# Substitutions in a minibinder against a TfoX N-terminal domain

A phenylalanine on a loop, followed by two glycines, marked the binding site on the target, a bacterial TfoX N-terminal domain-containing protein. Beside it lay methionine-rich strands and several basic residues. The binder was a 74-residue design with three helices. All structures and binding outcomes here were predicted by a model, and none was measured.

Target: MKRRKGCTEQKMFGGVCFMINGNMCVGPWKGSLIVRLAKEDHEKTQSLPHAKPMDITGRVMKGWARIEPAGISDDDDLKTWIDRAAKHARSLPAK

Starting binder: MKRLKRLIKKIIKLGNEAEDRDNDDALMYYAIFLYGFGHSRAKIKNDDLSEKELKKYEKDAKSIVDELEKALAQ

This is the structural model for those sequences.
Amino acid sequence: MKRRKGCTEQKMFGGVCFMINGNMCVGPWKGSLIVRLAKEDHEKTQSLPHAKPMDITGRVMKGWARIEPAGISDDDDLKTWIDRAAKHARSLPAK
Amino acid sequence: MKRLKRLIKKIIKLGNEAEDRDNDDALMYYAIFLYGFGHSRAKIKNDDLSEKELKKYEKDAKSIVDELEKALAQ
């Protein structure tokens, strides 16, 4: 994560997330992984194994997902999720 | 601690406005807040922050307010 071009860390409220060109990409959260993907793909993402809505305020944020620990325990699965999120973040305008 | 809680209340208000407008830039900053706040919510509720943590979190909260207001003003 830290070695990707344009990737920076954002540290807030005792947590850390990783940004690409100023857009949030991924963040570890209590054993899970928060990922940002395209809003248009929200329903498709929710059909994938271990992908749950990001709803920590009681509202579902379309495009965002929380990947349960079982979905990222395999290093290849973790890399796949990170690659998906990074592709989306790079497609966004720089902040 | 009262300042931090006031800033958090303002962030939630601005986040609700961002959702009502479907403003993607503002929603990104709101998501960053929600992600970070989930790590420290219990400590904030229980007044269990050190003086250093409180100052850091107040700075974090003010930064989020500033970015939300900027994005929503466009």

Each mutant was compared with the reference, the best design so far. Substituted residues always belong to the binder, and the partners they touched belong to the target.

## Aspartate in place of Asn16, tyrosine in place of Phe37 and Ala61

Asn16, in the first helix, hydrogen-bonded to target Arg59. Phe37 in the second grazed target Phe13, and Ala61 in the third packed against it. Computed binding went down, and no reliable pose emerged. Two tyrosines may have crowded Phe13, though there were no contacts to confirm this.

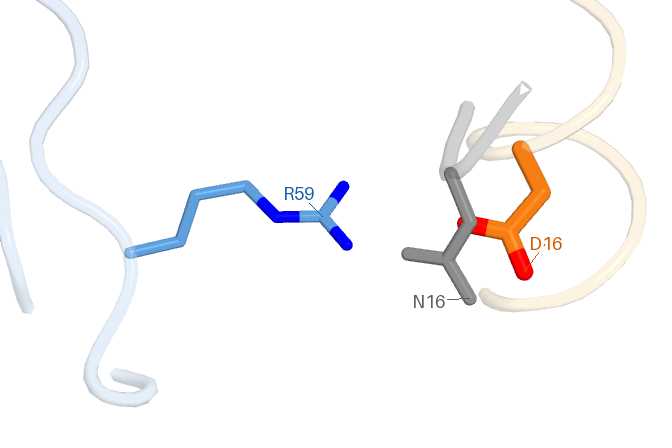
Aspartate (orange) in place of Asn16 (gray), with target Arg59 (blue). Each close-up shows one of several predicted models, with close polar atoms joined by dashes; only those that persist from model to model count as bonds in the text.

## Threonine in place of Asp22, phenylalanine in place of Tyr35

Asp22, in a loop, formed a salt bridge with target Lys39. Tyr35, in the second helix, lay across the target's strands and hydrogen-bonded to the backbone of Val16 and Pro28. The mutant ranked about level and was not kept. Thr22 lost the bridge, while Phe35 packed on Cys17, Met24, Trp29, Ile34 and Ile56 without hydrogen bonds. Neither the bridge nor the hydroxyl appeared essential.

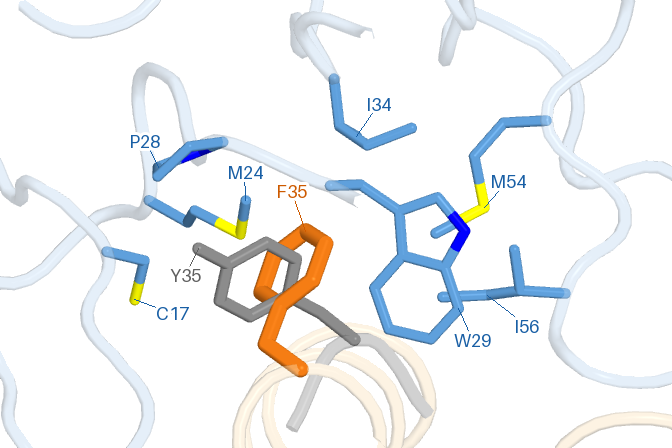
Phenylalanine in place of Tyr35, near target Cys17, Met24, Trp29 and Ile34.

## Aspartate in place of Glu19, asparagine in place of Met28, alanine in place of Gly38

Glu19, in the first helix, paired with target Arg59. In the second, Met28 packed on Asn23, Arg36 and Lys95, and Gly38 brushed Trp29 and Lys30. The calculation showed no real preference, so the reference stood. Asp19 bridged Lys39 and Arg59, Asn28 hydrogen-bonded to Arg36 and the Gly22 and Met24 backbone, and Ala38 engaged Trp29. Losses elsewhere, including the salt bridge of binder Asp24, may have offset these gains.

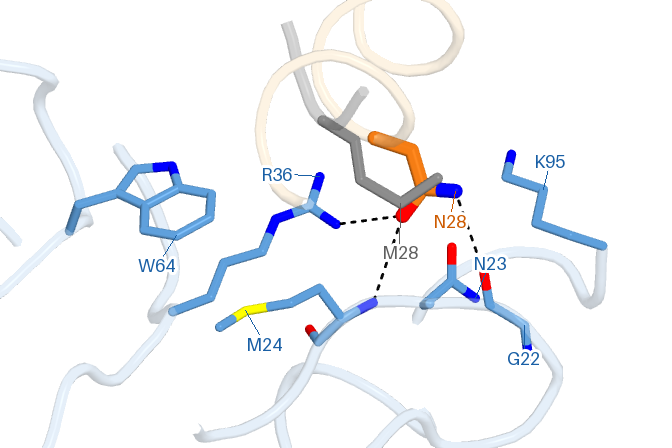
Asparagine in place of Met28, near target Gly22, Asn23, Met24 and Arg36.

## Tryptophan in place of Asp24, aspartate in place of Tyr35

Asp24, early in the second helix, paired with target Lys39, and Tyr35 covered a largely nonpolar patch. This mutant was disfavored by the calculation and could not be placed with confidence. Burying a carboxylate near target Met24 and Ile34 would plausibly be costly, as might losing the salt bridge.

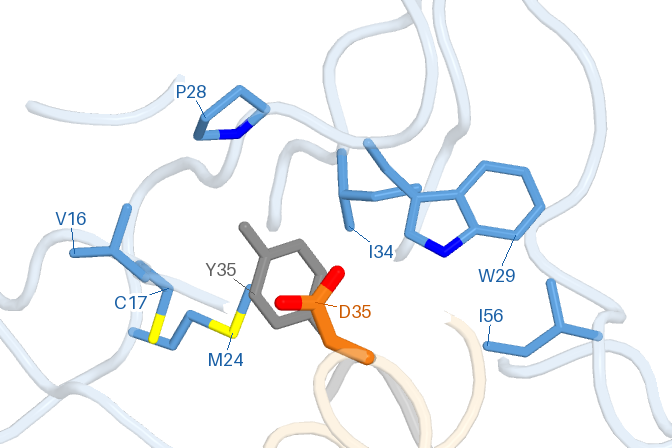
Aspartate in place of Tyr35, laid onto the earlier pose near target Cys17, Met24 and Ile34.

## Histidine in place of Glu19, threonine in place of Tyr35

Glu19 lay against target Arg59 in a salt bridge, while Tyr35 spanned residues from Val16 to Ile34. Computed binding went up sharply, and the mutant became the reference. His19 packed on Arg59 and Met61, and binder Asp20 took over the bridge. Thr35 touched Cys17, Met24 and Gly27. A small, uncharged side chain may have let the helix sit better than either aromatic ring did, but the two substitutions were not tested separately.

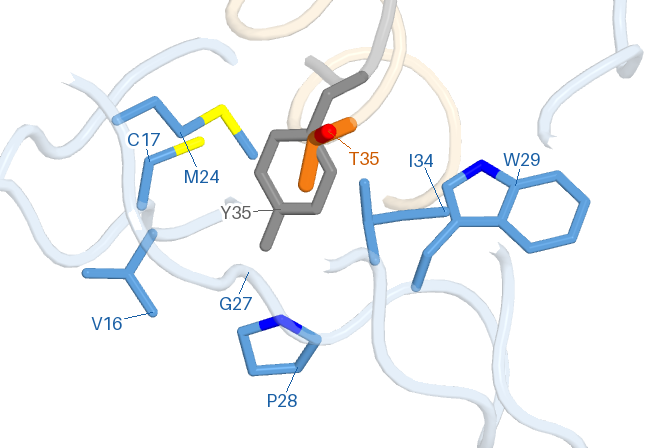
Threonine in place of Tyr35, near target Cys17, Met24 and Gly27.

## Threonine in place of Met28, proline in place of Ile32

Met28 now rested on target Asn23, Met24, Arg36 and Trp64. One turn along, Ile32 touched Cys17, Met19 and Met24. The pair was expected to reduce affinity greatly. Thr28 made only a hydrogen bond to the Gly22 backbone, and Pro32 lay against Gln10 and Met12 instead. Proline lacks an amide hydrogen and probably disturbed the central helix.

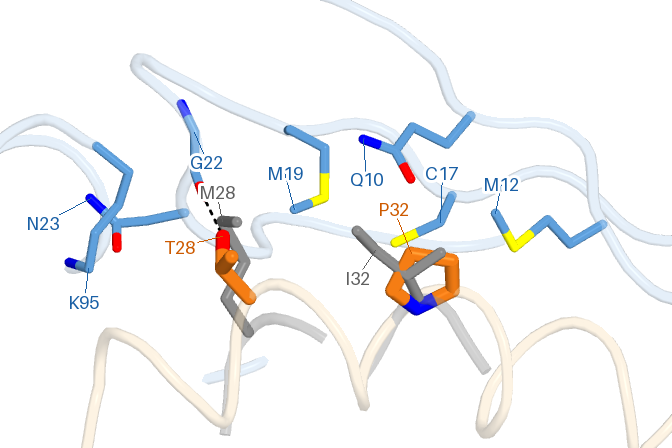
Threonine and proline in place of Met28 and Ile32, with the old binder laid onto the new pose, near target Gln10, Met12 and Gly22.

## Isoleucine in place of Leu4, glutamine in place of Asn16, valine in place of Asp60

Leu4 barely reached target Phe13, and the backbone of Asn16 bonded to Arg59. Asp60, in the third helix, packed on Met12 and Phe13 and hydrogen-bonded to the Phe13 backbone. The mutant ranked lower. Ile4 remained marginal and Gln16 added a bond to Arg59. Val60 kept the packing but could not hydrogen-bond, and binder Lys56 lost its bond to the Lys11 backbone, suggesting that this loop needed polar partners.

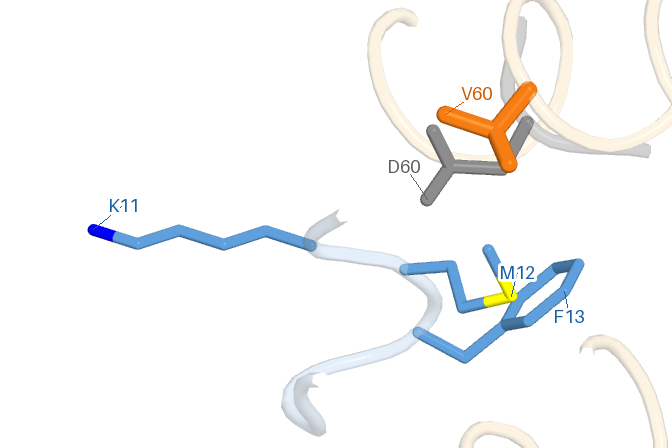
Valine in place of Asp60, beside target Lys11, Met12 and Phe13.

## Leucine in place of Gly36, serine in place of Gly38, phenylalanine in place of His39

In the second helix, Gly36 skimmed target Met12, Phe13 and Gly15, and Gly38 skimmed Trp29 and Lys30. His39 lay on Gly14 and Gly15 and bonded to the Pro28 backbone. These substitutions were expected to help and were carried forward. Leu36 reached Gln10, Met12, Gly15, Val16 and Cys17, Ser38 met Lys30, and Phe39 covered both glycines and Pro28. Leucine probably filled empty space, and replacing glycines may also have steadied the helix.

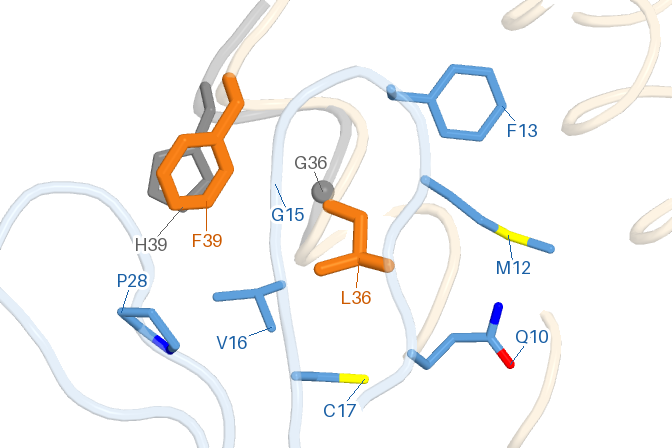
Phenylalanine in place of His39 and leucine in place of Gly36, near target Met12, Gly15, Cys17 and Pro28.

## Serine in place of Lys2, tyrosine in place of Ile12, histidine in place of Met28

Lys2 and Ile12, toward the binder's N-terminus, had no lasting target contact. Met28 sat among target Asn23, Met24, Arg36 and Trp64. The calculation favored this mutant, making it the reference. Ser2 stayed clear and Tyr12 only grazed Thr57. His28 kept all four partners, added Lys95 and hydrogen-bonded to the Met24 backbone. A ring able both to pack and to bond seemed suited to this partly polar spot, though its share was not isolated.

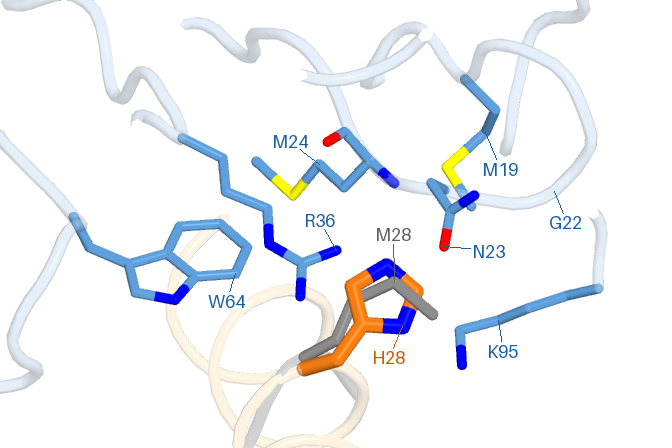
Histidine in place of Met28, among target Asn23, Met24, Arg36, Trp64 and Lys95.

## Arginine in place of Tyr29, leucine in place of Phe37 and Asp60

Tyr29 and Phe37 made glancing contact with target Lys95 and Phe13, respectively, while Asp60 bonded to the Phe13 backbone. Computed binding fell steeply. Arg29 had no steady partner, and both leucines packed on Phe13. As with valine at position 60, the bonds to the Phe13 and Lys11 backbone disappeared, and extra nonpolar contact apparently did not compensate.

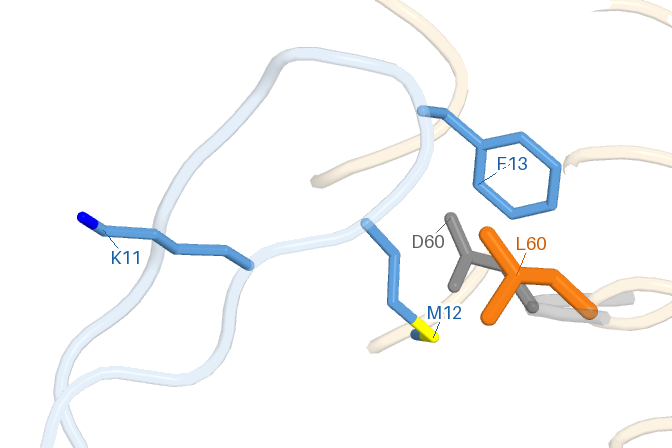
Leucine in place of Asp60, beside target Lys11, Met12 and Phe13.

## Glutamate in place of His19, valine in place of Ile32, alanine in place of Leu36

His19 packed on target Arg59 and Met61, Ile32 on Met19 and Met24, and Leu36 along the stretch from Gln10 to Cys17. The combination was expected to hurt. Glu19 gained a bridge to Arg59 but left Met61, Val32 traded Met19 for Cys17, and Ala36 retained only Met12 and Gly15. Thinner packing at positions 19 and 36 was a likely cause.

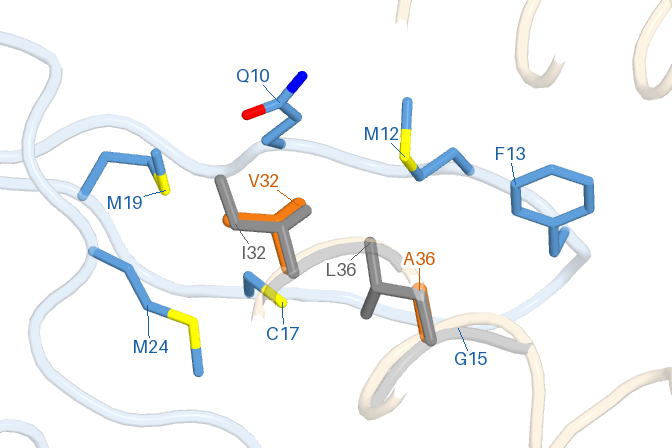
Alanine in place of Leu36 and valine in place of Ile32, near target Met12, Gly15, Cys17 and Met24.

## Methionine in place of Tyr30, alanine in place of Ile32

Tyr30 lightly touched target Thr57 and Met61, and Ile32 rested on Met19 and Met24. Computed binding hardly moved, leaving the reference unchanged. Met30 packed on Met61, while Ala32 almost lost contact. Either the effects canceled or position 32 needed little bulk, which would make its valine an unlikely cause of the previous drop.

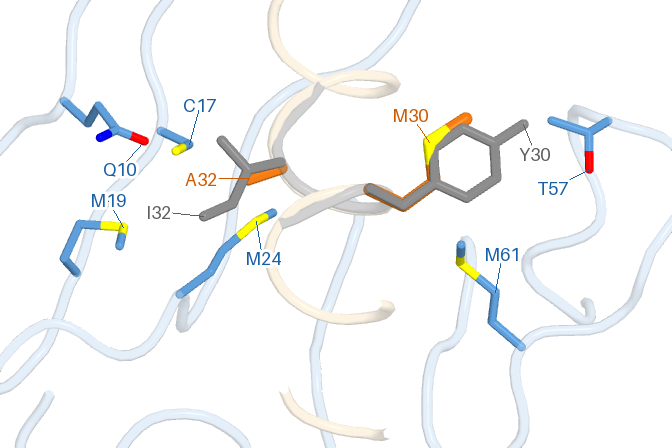
Alanine in place of Ile32 and methionine in place of Tyr30, near target Met19, Met24 and Met61.

## Phenylalanine in place of Leu27, methionine in place of Leu34

Both leucines lay in the second helix, Leu27 against target Met61 and Leu34 against Met54 and Thr57. The mutant ranked much lower. Phe27 still touched Met61, and Met34 shifted to Ile56 and Thr57. Binder His19 lost Met61, and binder Ala31 lost both Met54 and Met61, so the new side chains may have pushed this loop away.

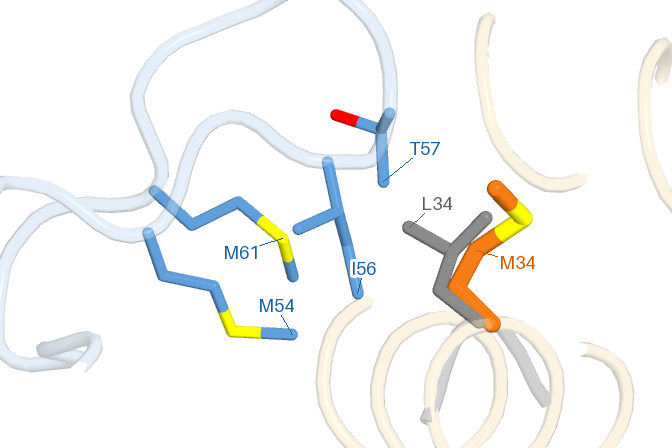
Methionine in place of Leu34, near target Met54, Ile56, Thr57 and Met61.

## Phenylalanine in place of Asp24, methionine in place of Ile44

Asp24 formed a salt bridge with target Lys39, and Ile44 scarcely touched Phe13. The calculation strongly disfavored the pair. Phe24 packed on Lys39 without balancing its charge, Met44 had no steady contact, and binder His28 lost Arg36. Together with the earlier tryptophan, this suggested that a large aromatic fitted poorly at this basic edge.

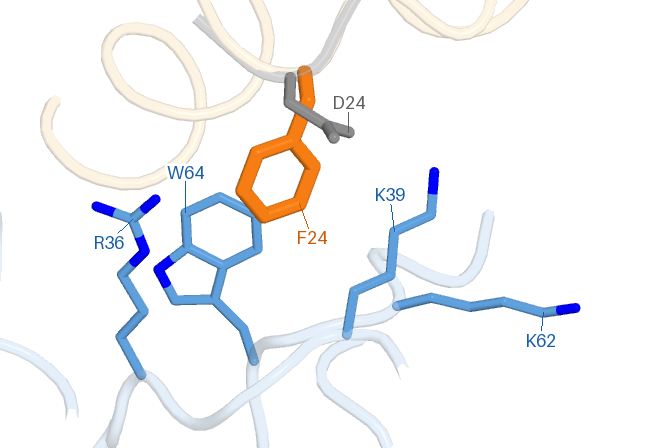
Phenylalanine in place of Asp24, near target Arg36, Lys39 and Trp64.

## Aspartate in place of His19, tryptophan in place of Phe37, isoleucine in place of Ala61

His19 lay on target Arg59 and Met61. Phe37 grazed Phe13, and Ala61 packed against it. A large loss of affinity was predicted. Asp19 bridged to Arg59 but missed Met61. Trp37 and Ile61 both packed on Phe13, while binder Lys56 and Tyr57 lost Lys11 and Gly14. Added bulk may have displaced the third helix, consistent with the earlier tyrosines at these positions.

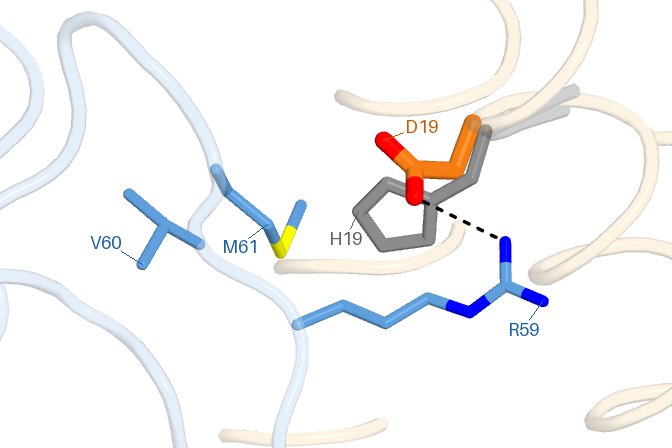
Aspartate in place of His19, near target Arg59, Val60 and Met61.

## Methionine in place of His28, leucine in place of Tyr30, glycine in place of Leu36

His28 bonded to the backbone of target Met24 amid broad packing, Tyr30 brushed Thr57 and Met61, and Leu36 covered Gln10, Met12 and Gly15 to Cys17. Computed binding went far down. Met28 lost the bond along with Arg36 and Lys95, Leu30 stayed peripheral, and Gly36 barely touched anything. Undoing two adopted substitutions probably accounted for the drop.

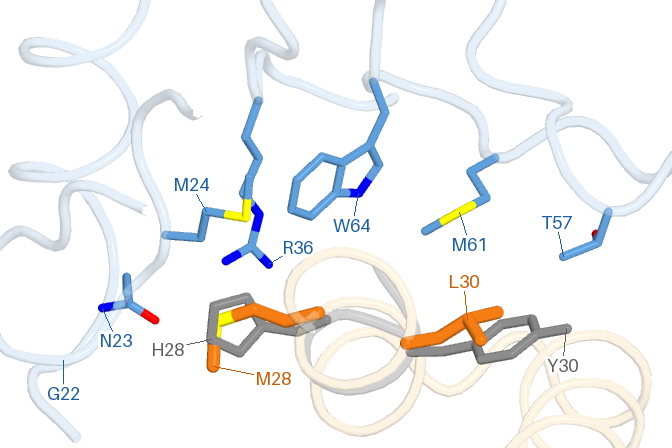
Methionine in place of His28 and leucine in place of Tyr30, near target Met24, Arg36, Thr57 and Met61.

## Glutamate in place of Asp20, tyrosine in place of Phe39, lysine in place of Tyr57

Asp20 paired with target Arg59, Phe39 covered Gly14, Gly15 and Pro28, and Tyr57, in the third helix, packed on Phe13 and Gly14. This mutant ranked far lower and had no dependable pose. Removing the ring at position 57 or crowding position 39 with a hydroxyl could have contributed, but the cause remained unresolved.

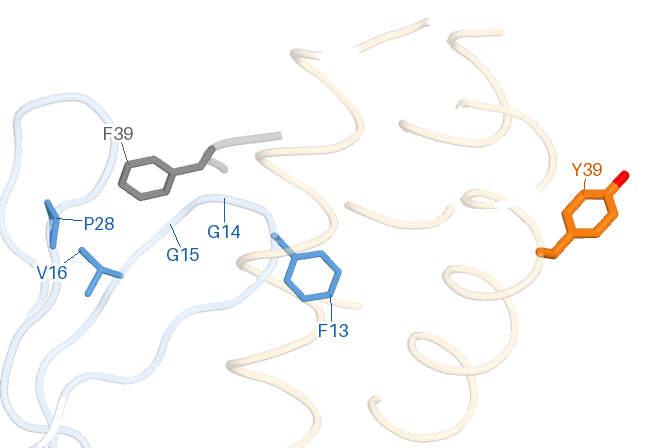
Tyrosine in place of Phe39, laid onto the earlier pose near target Gly14, Gly15 and Pro28.

## The resulting design

The best design carried Ser2, Tyr12, His19, His28, Thr35, Leu36, Ser38 and Phe39. It ranked far above the start, with a confidently predicted interface.

Final binder: MSRLKRLIKKIYKLGNEAHDRDNDDALHYYAIFLTLFSFSRAKIKNDDLSEKELKKYEKDAKSIVDELEKALAQ

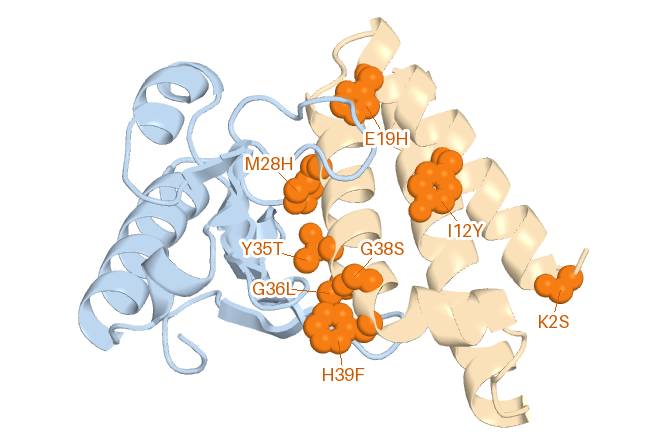
The final complex, with the target pale blue, the binder pale orange and side chains that differ from the start as orange spheres.

## What the predictions favored

Because substitutions came in groups, these preferences were inferences. The binder's second helix carried most of the interface. The predictions favored histidine at 28 to pack and bond at target Met24, a small uncharged threonine at 35, leucine at 36 against the strands, and phenylalanine at 39 over the target's paired glycines. Leu27, Ala31, Leu34 and His19 fitted the target loop from Met54 to Met61, while position 32 appeared to tolerate a smaller side chain.

Around target Phe13, the calculation favored keeping binder Phe37, Tyr57 and a small Ala61, with Asp60 and Lys56 bonding to the target backbone. Binder aspartates 20, 22, 24 and 25 met target Arg59, Lys39 and Lys95, though Asp22 seemed dispensable.

Disfavored mutants carried proline in the central helix, charge at 35, aromatics at 24, nonpolar residues at 60, small residues at 36, or added bulk at 27, 37 and 61.